Changing a nanobody against acylphosphatase

The target is acylphosphatase from a Thermoanaerobaculia bacterium: MKTMSYRVTGRVQGVGFRAYVVRLARECGVVGWVRNDPDGTLAAEATGTDAALLSFAAGLRMGPPGAWVETLDAFVLNEVARSPRTDFAVED

The starting nanobody, numbered sequentially along its chain, is: EVQLVESGGGLVQAGESLRLSCAASGSTSGIKFMGWYRQPPGKQREGVAAISSKGSTFYAESVKGRFAISKANAKNTVYLQMNSLRPEDTAVYYCKVAEGLLSYWGQGTQVTVSS

Structure prediction before any mutation:
Amino acid sequence: MKTMSYRVTGRVQGVGFRAYVVRLARECGVVGWVRNDPDGTLAAEATGTDAALLSFAAGLRMGPPGAWVETLDAFVLNEVARSPRTDFAVED
Amino acid sequence: EVQLVESGGGLVQAGESLRLSCAASGSTSGIKFMGWYRQPPGKQREGVAAISSKGSTFYAESVKGRFAISKANAKNTVYLQMNSLRPEDTAVYYCKVAEGLLSYWGQGTQVTVSS
Repeated sequence: MKTMSYRVTGRVQGVGFRAYVVRLARECGVVGWVRNDPDGTLAAEATGTDAALLSFAAGLRMGPPGAWVETLDAFVLNEVARSPRTDFAVED
Repeated sequence: EVQLVESGGGLVQAGESLRLSCAASGSTSGIKFMGWYRQPPGKQREGVAAISSKGSTFYAESVKGRFAISKANAKNTVYLQMNSLRPEDTAVYYCKVAEGLLSYWGQGTQVTVSS
């Protein structure tokens, strides 16, 4: 299990992206959060297995149909993680 | 590397149907998401539909109920069934796949819907 930090740029706010990410996280089996940032980007953290995190990243790279993902940056926050979270939620 | 080839575009009348195909080749085992985008004349490219490796589907509101995305896992192929076509569906349609942080695009196929 590890925790990843993500930043998504492009047309990613006001397009249903946060709701999409919650659904994506449930499908992939990751826990964490997503939020819109004031600079127009979308930020997320996810904790899961390597396989779950790869699927989650692919879903972020795709984005919901109303969005346009220009870049997706990902960083490891913790190589060996136990998340205190049991869900995936929008946080603002 | 992943290479994508779209097919099935063409000129049709409003109300008719088309089926687009996108065949993926190369190192395809890591593909986790597949989808379709379109670029209408003079507009930005926009998402149309997507399907996850587990079969969950996502649609733009403008095509919901008219378009259906599906895949054939054994063939690494994604399809877009486009029913009840309208002139505003006229666009170049692009296939996209995502493999973790990486994504790949097809060259596009033209769909033209005349009234």

Every structure and binding effect described here is computed, and none is measured.

1. Does F33Y+L102K favour binding or disfavour it? It is predicted to disfavour it. In CDR1, Y33 lies against the target's L24, A58, G59 and M62 just as F33 does, while CDR3 position 102 only grazes the target's R61 either way. A hydroxyl on a greasy patch or a positive charge near arginine could be the cost. The starting design remains the running best.

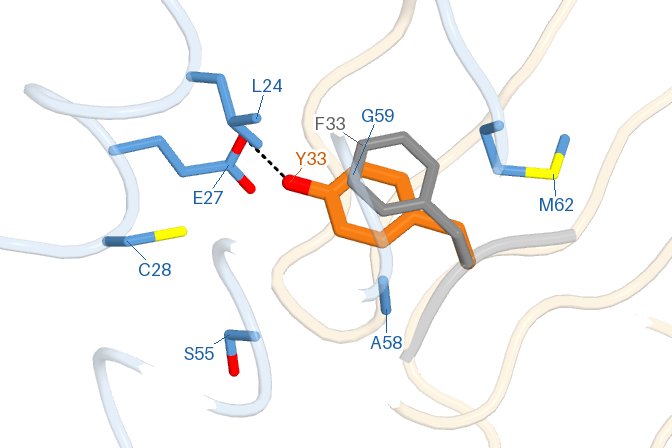
F33Y beside the target's L24, A58, G59 and M62, with the old side chain gray, the new one orange and target residues blue. Only one of the repeated predictions is pictured each time, with dashes for its possible hydrogen bonds; the description keeps to bonds found in a majority of the models.

2. Does the F33Y+V97Q variant outperform the running best? No, it is predicted to underperform. Y33 again keeps the same partners. In CDR3, Q97 gives up valine's faint contact with the target's M62, and the binder's K32 leaves the target's S55 and A58. Suspicion falls on the shared tyrosine, although it has not been tested alone.

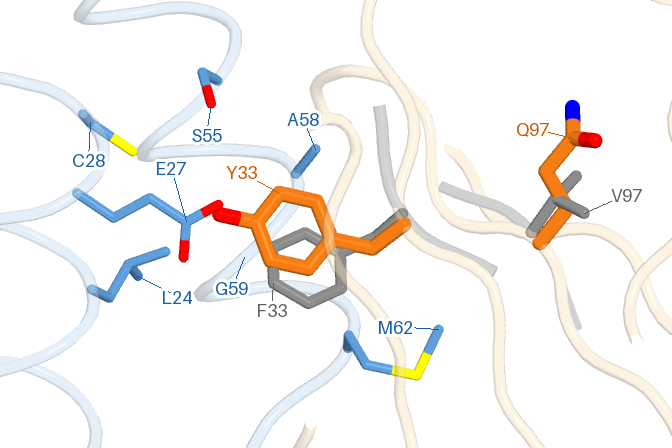
F33Y+V97Q with the target's L24, A58, G59 and M62.

3. Could you say whether S52E+G100H is a favourable change? It is highly unfavourable in the prediction, which finds no reliable bound arrangement. Beforehand, S52 in CDR2 hydrogen-bonds to the target's E27, and G100 in CDR3 makes a backbone hydrogen bond with the target's A58. Glutamate may repel E27, and histidine may crowd the A58 helix.

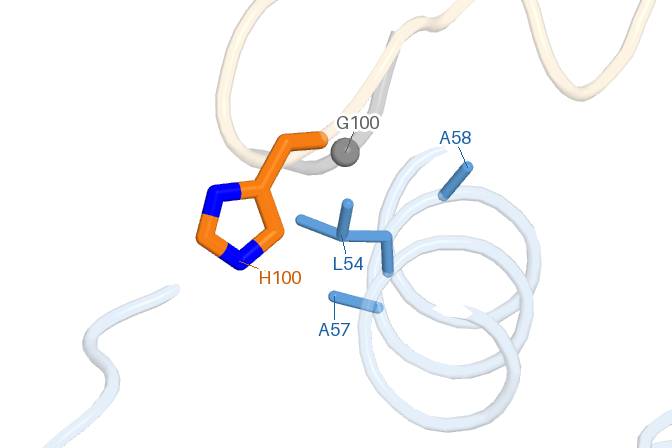
G100H with the target's L54, A57 and A58.

4. Does the L101F variant represent an improvement? No, a predicted regression. L101 in CDR3 rests on the target's strand residues L72 and A74, and phenylalanine keeps these while reaching the target's A57. The contacts do not explain the loss, but they do show that touching more of the target need not help.

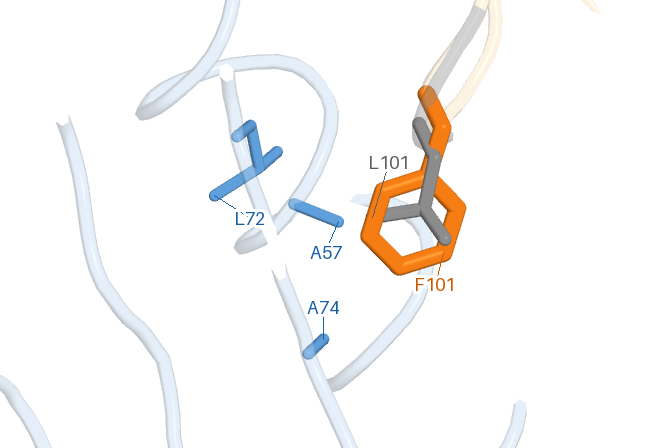
L101F with the target's A57, L72 and A74.

5. In which direction, if any, does binding move with G100Q+L101G? Steeply downward in the model, with no dependable placement of the binder. Glutamine adds bulk where G100 bonds to the backbone of the target's A58, and glycine removes the side chain that covers the target's L72 and A74. Either could unseat CDR3.

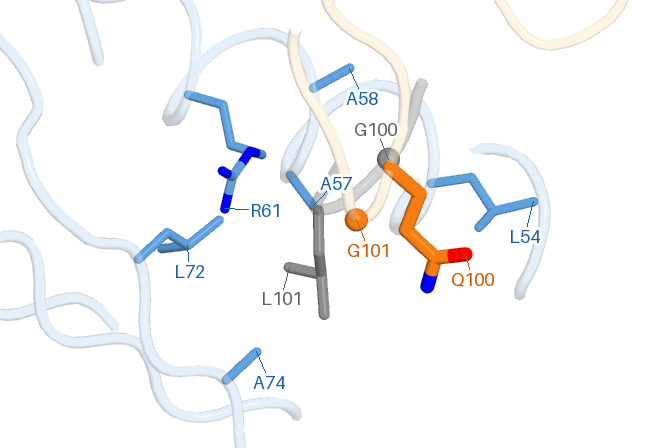
G100Q+L101G with the target's A57, A58, L72 and A74.

6. Is binding lower or higher after G35W? Predicted binding is far lower, and the complex cannot be modelled with confidence. G35, at the end of CDR1, only brushes the target's M62. Such a slight contact need not mean spare room, and tryptophan probably does not fit.

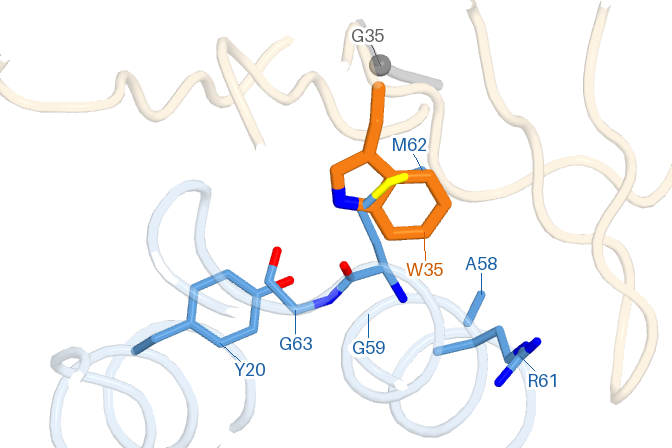
G35W laid onto the earlier design's pose, with the target's Y20, R61, M62 and G63.

7. Does G100D favour binding or disfavour it? The prediction strongly disfavours it. D100 keeps glycine's backbone bond to the target's A58 and adds contact with the target's L54, while the binder's Y37 loses the target's W68. This change stands alone, so position 100 is itself sensitive. Perhaps the loop needs glycine's flexibility, and a charge beside leucine adds a further cost.

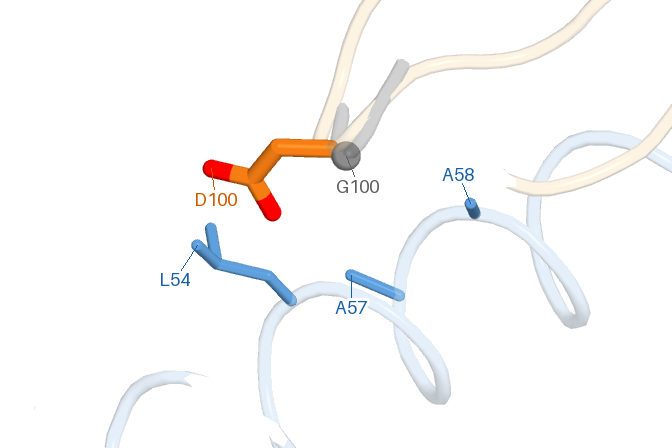
G100D with the target's L54, A57 and A58.

8. Does the S56D variant outperform the running best? No, it underperforms in the model. S56 in CDR2 hydrogen-bonds to the target's E27. Aspartate loses that bond and sets its own negative charge next to E27, so repulsion with nothing to offset it is the likely cause.

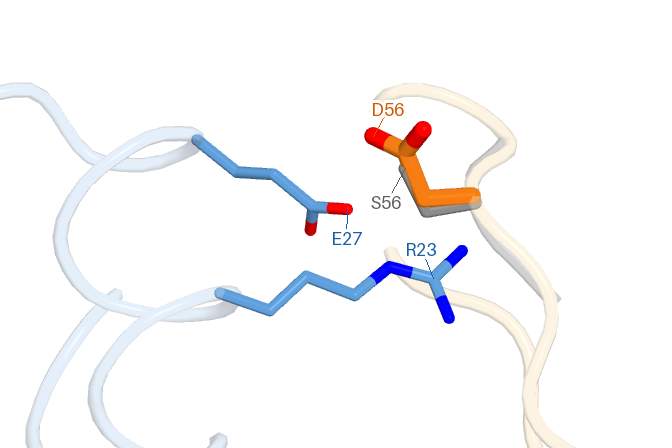
S56D with the target's R23 and E27.

9. Is A98V a favourable change? Yes, it is predicted to be favourable, and it joins the running best. A98 in CDR3 touches the target's A58 and R61, and valine extends to the target's M62 as well. Its extra methyl groups seem to fill nonpolar space, outweighing losses that include the backbone bond between the binder's G100 and the target's A58.

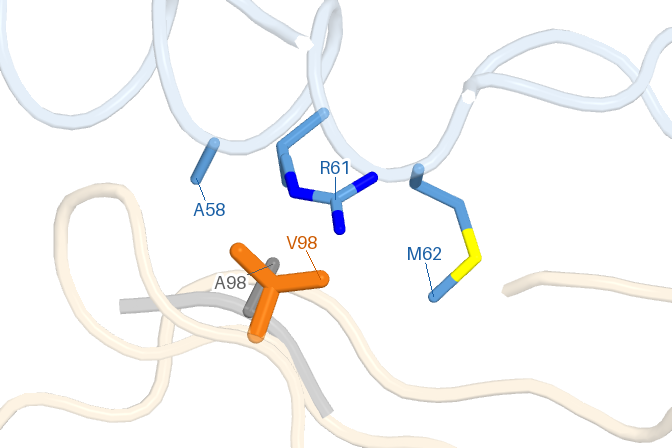
A98V with the target's A58, R61 and M62.

10. Does the F33I+L101Y variant represent an improvement? Yes, a predicted improvement, and both changes are carried forward. I33 keeps the target's A58 and M62 but lets go of L24 and G59. Where L101 touches only the target's L72, Y101 spreads across L54, A57, L72 and A74, and the binder's G100 regains its backbone bond. Broader coverage may help, but phenylalanine at 101 was a setback, so the ring alone cannot take the credit.

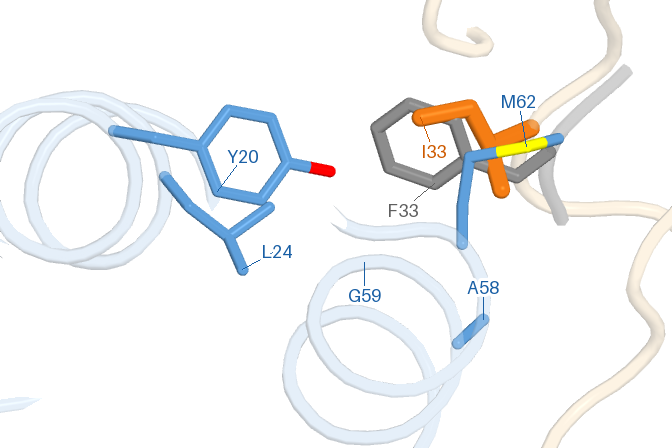
F33I with the target's L24, A58, G59 and M62.

11. Which way, if either, does binding go with K32L+K54R? Sharply downward, according to the prediction. In CDR1, L32 trades lysine's contact with the target's S55 for the target's L54, keeping A58. In CDR2, R54 meets the target's E27 as lysine does. The backbone bonds from the binder's G47 and G100 to the target's P65 and A58 vanish, which suggests a shift in seating that either change could cause.

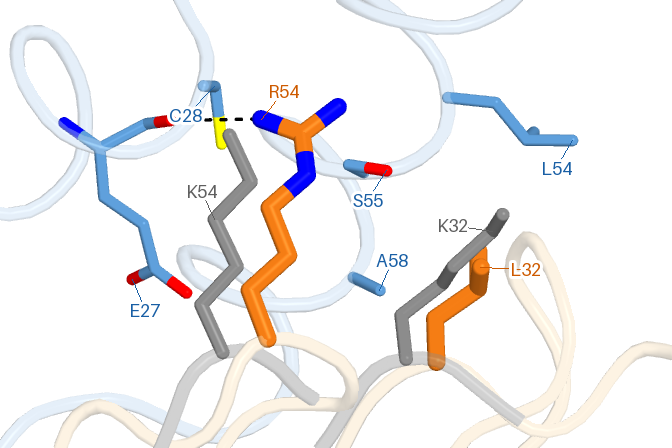
K32L+K54R with the target's E27, L54, S55 and A58.

12. Is binding lower or higher after V98S+Y101F? Much lower in the prediction, with no trustworthy docking. Serine puts a small polar group where valine meets the target's A58, R61 and M62. Phenylalanine removes the hydroxyl from the ring covering the target's L54, A57, L72 and A74. Both may weaken the hold of CDR3, in unknown shares.

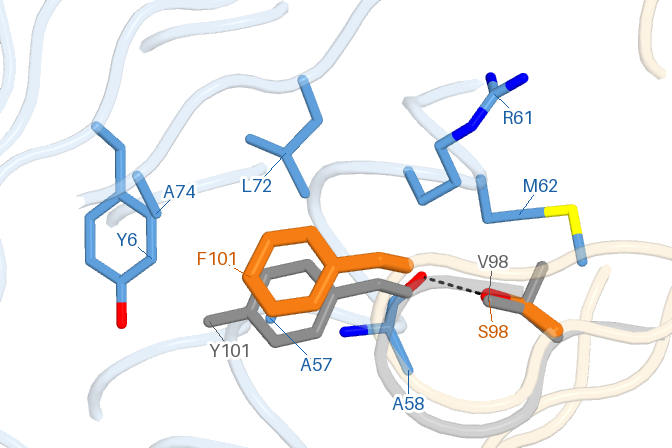
V98S+Y101F with the target's A57, A58, R61, M62, L72 and A74.

13. Does S52I+S53I favour binding or disfavour it? It favours predicted binding, and the pair enters the running best. I52 gives up serine's hydrogen bond to the target's E27 and nestles against Y20, L24 and E27. Position 53, previously without a steady partner, now touches the target's C28 and S55 and bonds to E27 through its backbone, as do the binder's K54 and S56. CDR2 apparently gains nonpolar contact while still satisfying the glutamate.

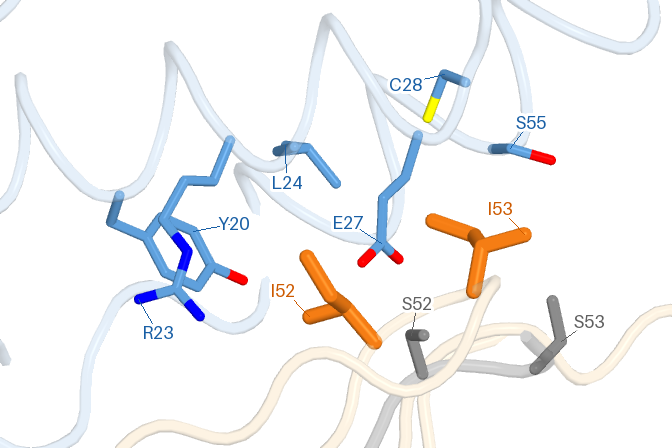
S52I+S53I with the target's Y20, L24, E27, C28 and S55.

14. Does the G100L variant outperform the running best? No, it is computed to underperform. Leucine touches the target's L54 and exchanges glycine's backbone bond with the target's A58 for one with R61. The binder's neighbouring Y101 comes away from the target's A57, L72 and A74. Even an uncharged side chain seems to disturb this loop.

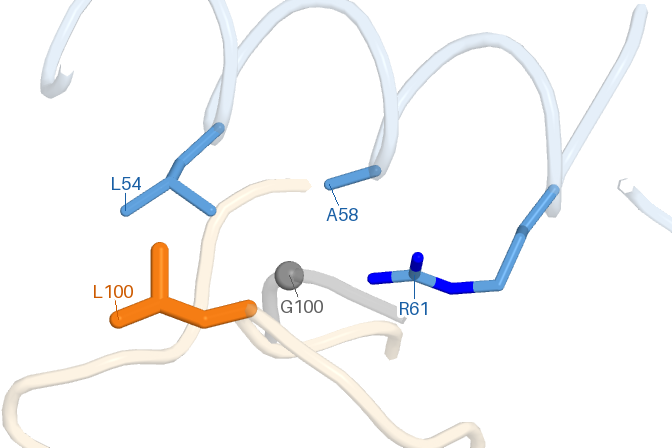
G100L with the target's L54, A58 and R61.

15. Would you call S56E a favourable change? It is neutral in the prediction, and S56 stays. Glutamate keeps the backbone bond to the target's E27 but replaces serine's side-chain bond with a nearby like charge. Unlike the shorter aspartate tried earlier, it also forms a salt bridge with the target's R23, which plausibly cancels the penalty.

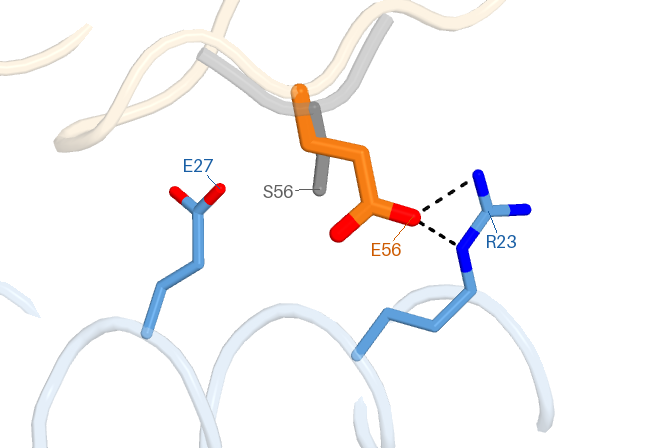
S56E with the target's R23 and E27.

16. Does the I52Y+Y101I variant represent an improvement? No, a large predicted regression. Y52 hydrogen-bonds to the target's Y20 and touches L24 and G59, but the binder's I53 loses the target's C28 and S55. I101 makes a backbone bond to the target's R61 while abandoning tyrosine's whole patch. The new hydrogen bonds appear not to repay the packing lost in both loops.

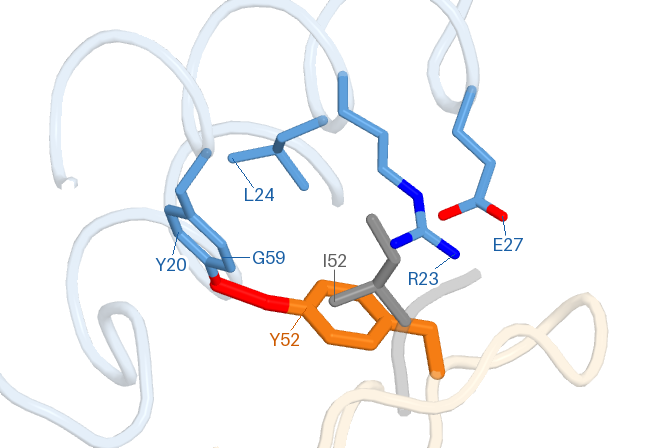
I52Y with the target's Y20, L24, E27 and G59.

17. In which direction, if any, does K54Q+V98A move binding? Predicted binding holds about level, so the running best stands. Q54 keeps lysine's contacts with the target's E27 and adds a hydrogen bond to that residue's backbone. A98 retains the target's A58 but loses R61 and M62. The effects may offset each other, or valine may matter less in this background.

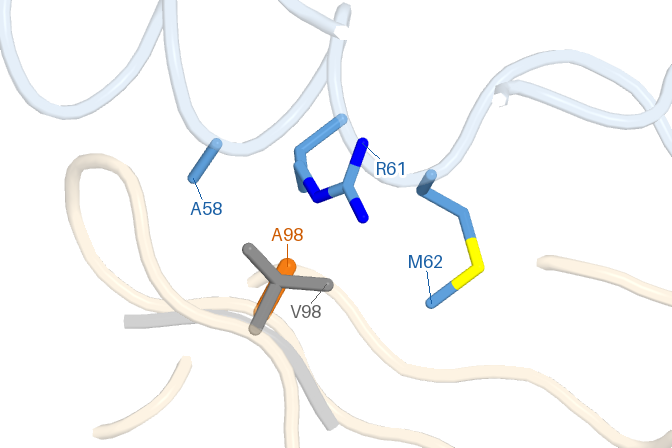
V98A with the target's A58, R61 and M62.

18. Is binding lower or higher after A50H+I53A? It is predicted to be lower. In CDR2, A50 hardly reaches the target's M62 and P65, whereas histidine presses on M62 and Y20 and hydrogen-bonds to the latter. A53 loses isoleucine's hold on the target's E27, C28 and S55, and the binder's I52 slips off the target's Y20 and L24. Crowding by histidine or the gap left by alanine could be responsible.

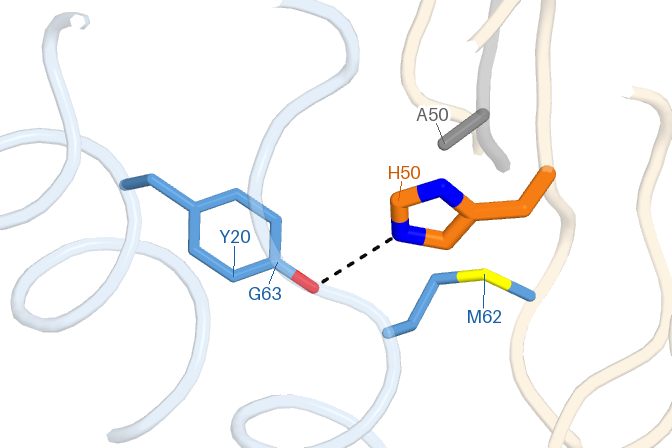
A50H with the target's Y20, M62 and G63.

The overall best is variant 13, which carries F33I+S52I+S53I+A98V+L101Y and is predicted to bind far better than the start, with a confidently modelled interface: EVQLVESGGGLVQAGESLRLSCAASGSTSGIKIMGWYRQPPGKQREGVAAIIIKGSTFYAESVKGRFAISKANAKNTVYLQMNSLRPEDTAVYYCKVVEGYLSYWGQGTQVTVSS

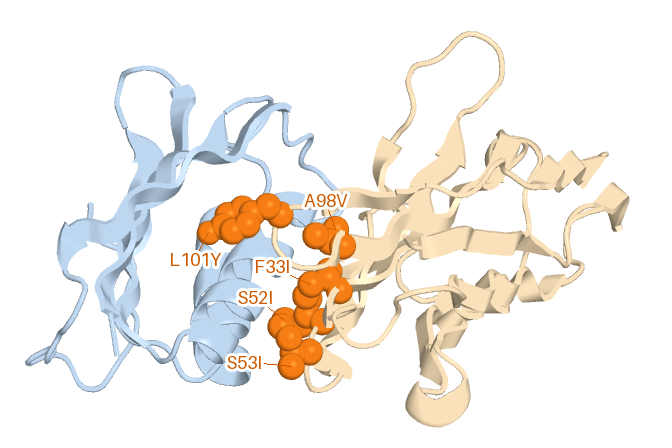
The whole final complex, with the target pale blue, the binder pale orange and the side chains that differ from the start as orange spheres.

What does this target want from a binder? The predictions favour compact nonpolar side chains against its helices: the binder's I33 and V98 around the target's A58 and M62, I52 against Y20 and L24, and I53 against C28 and S55. They also favour the binder's Y101 across the target's L54, A57, L72 and A74. Of these changes, only A98V shows its benefit alone, and its reversal is tolerated alongside K54Q.

Around that core, the favoured design offers the target's E27 hydrogen bonds from the CDR2 backbone and S56. The binder's F58 rests on the target's Y20, R23 and P65, and the binder's S103 bonds to the target's R61. The framework contributes too, with Y37, R45 and W105 meeting the target's W68, and Y37 and G47 bonding to the backbone of the target's M62 and P65.

The predictions favour keeping glycine at binder position 100 and avoiding bulk at 35. They argue against an acid near the target's E27 unless it finds a positive partner, and against buying a new hydrogen bond at the expense of established packing.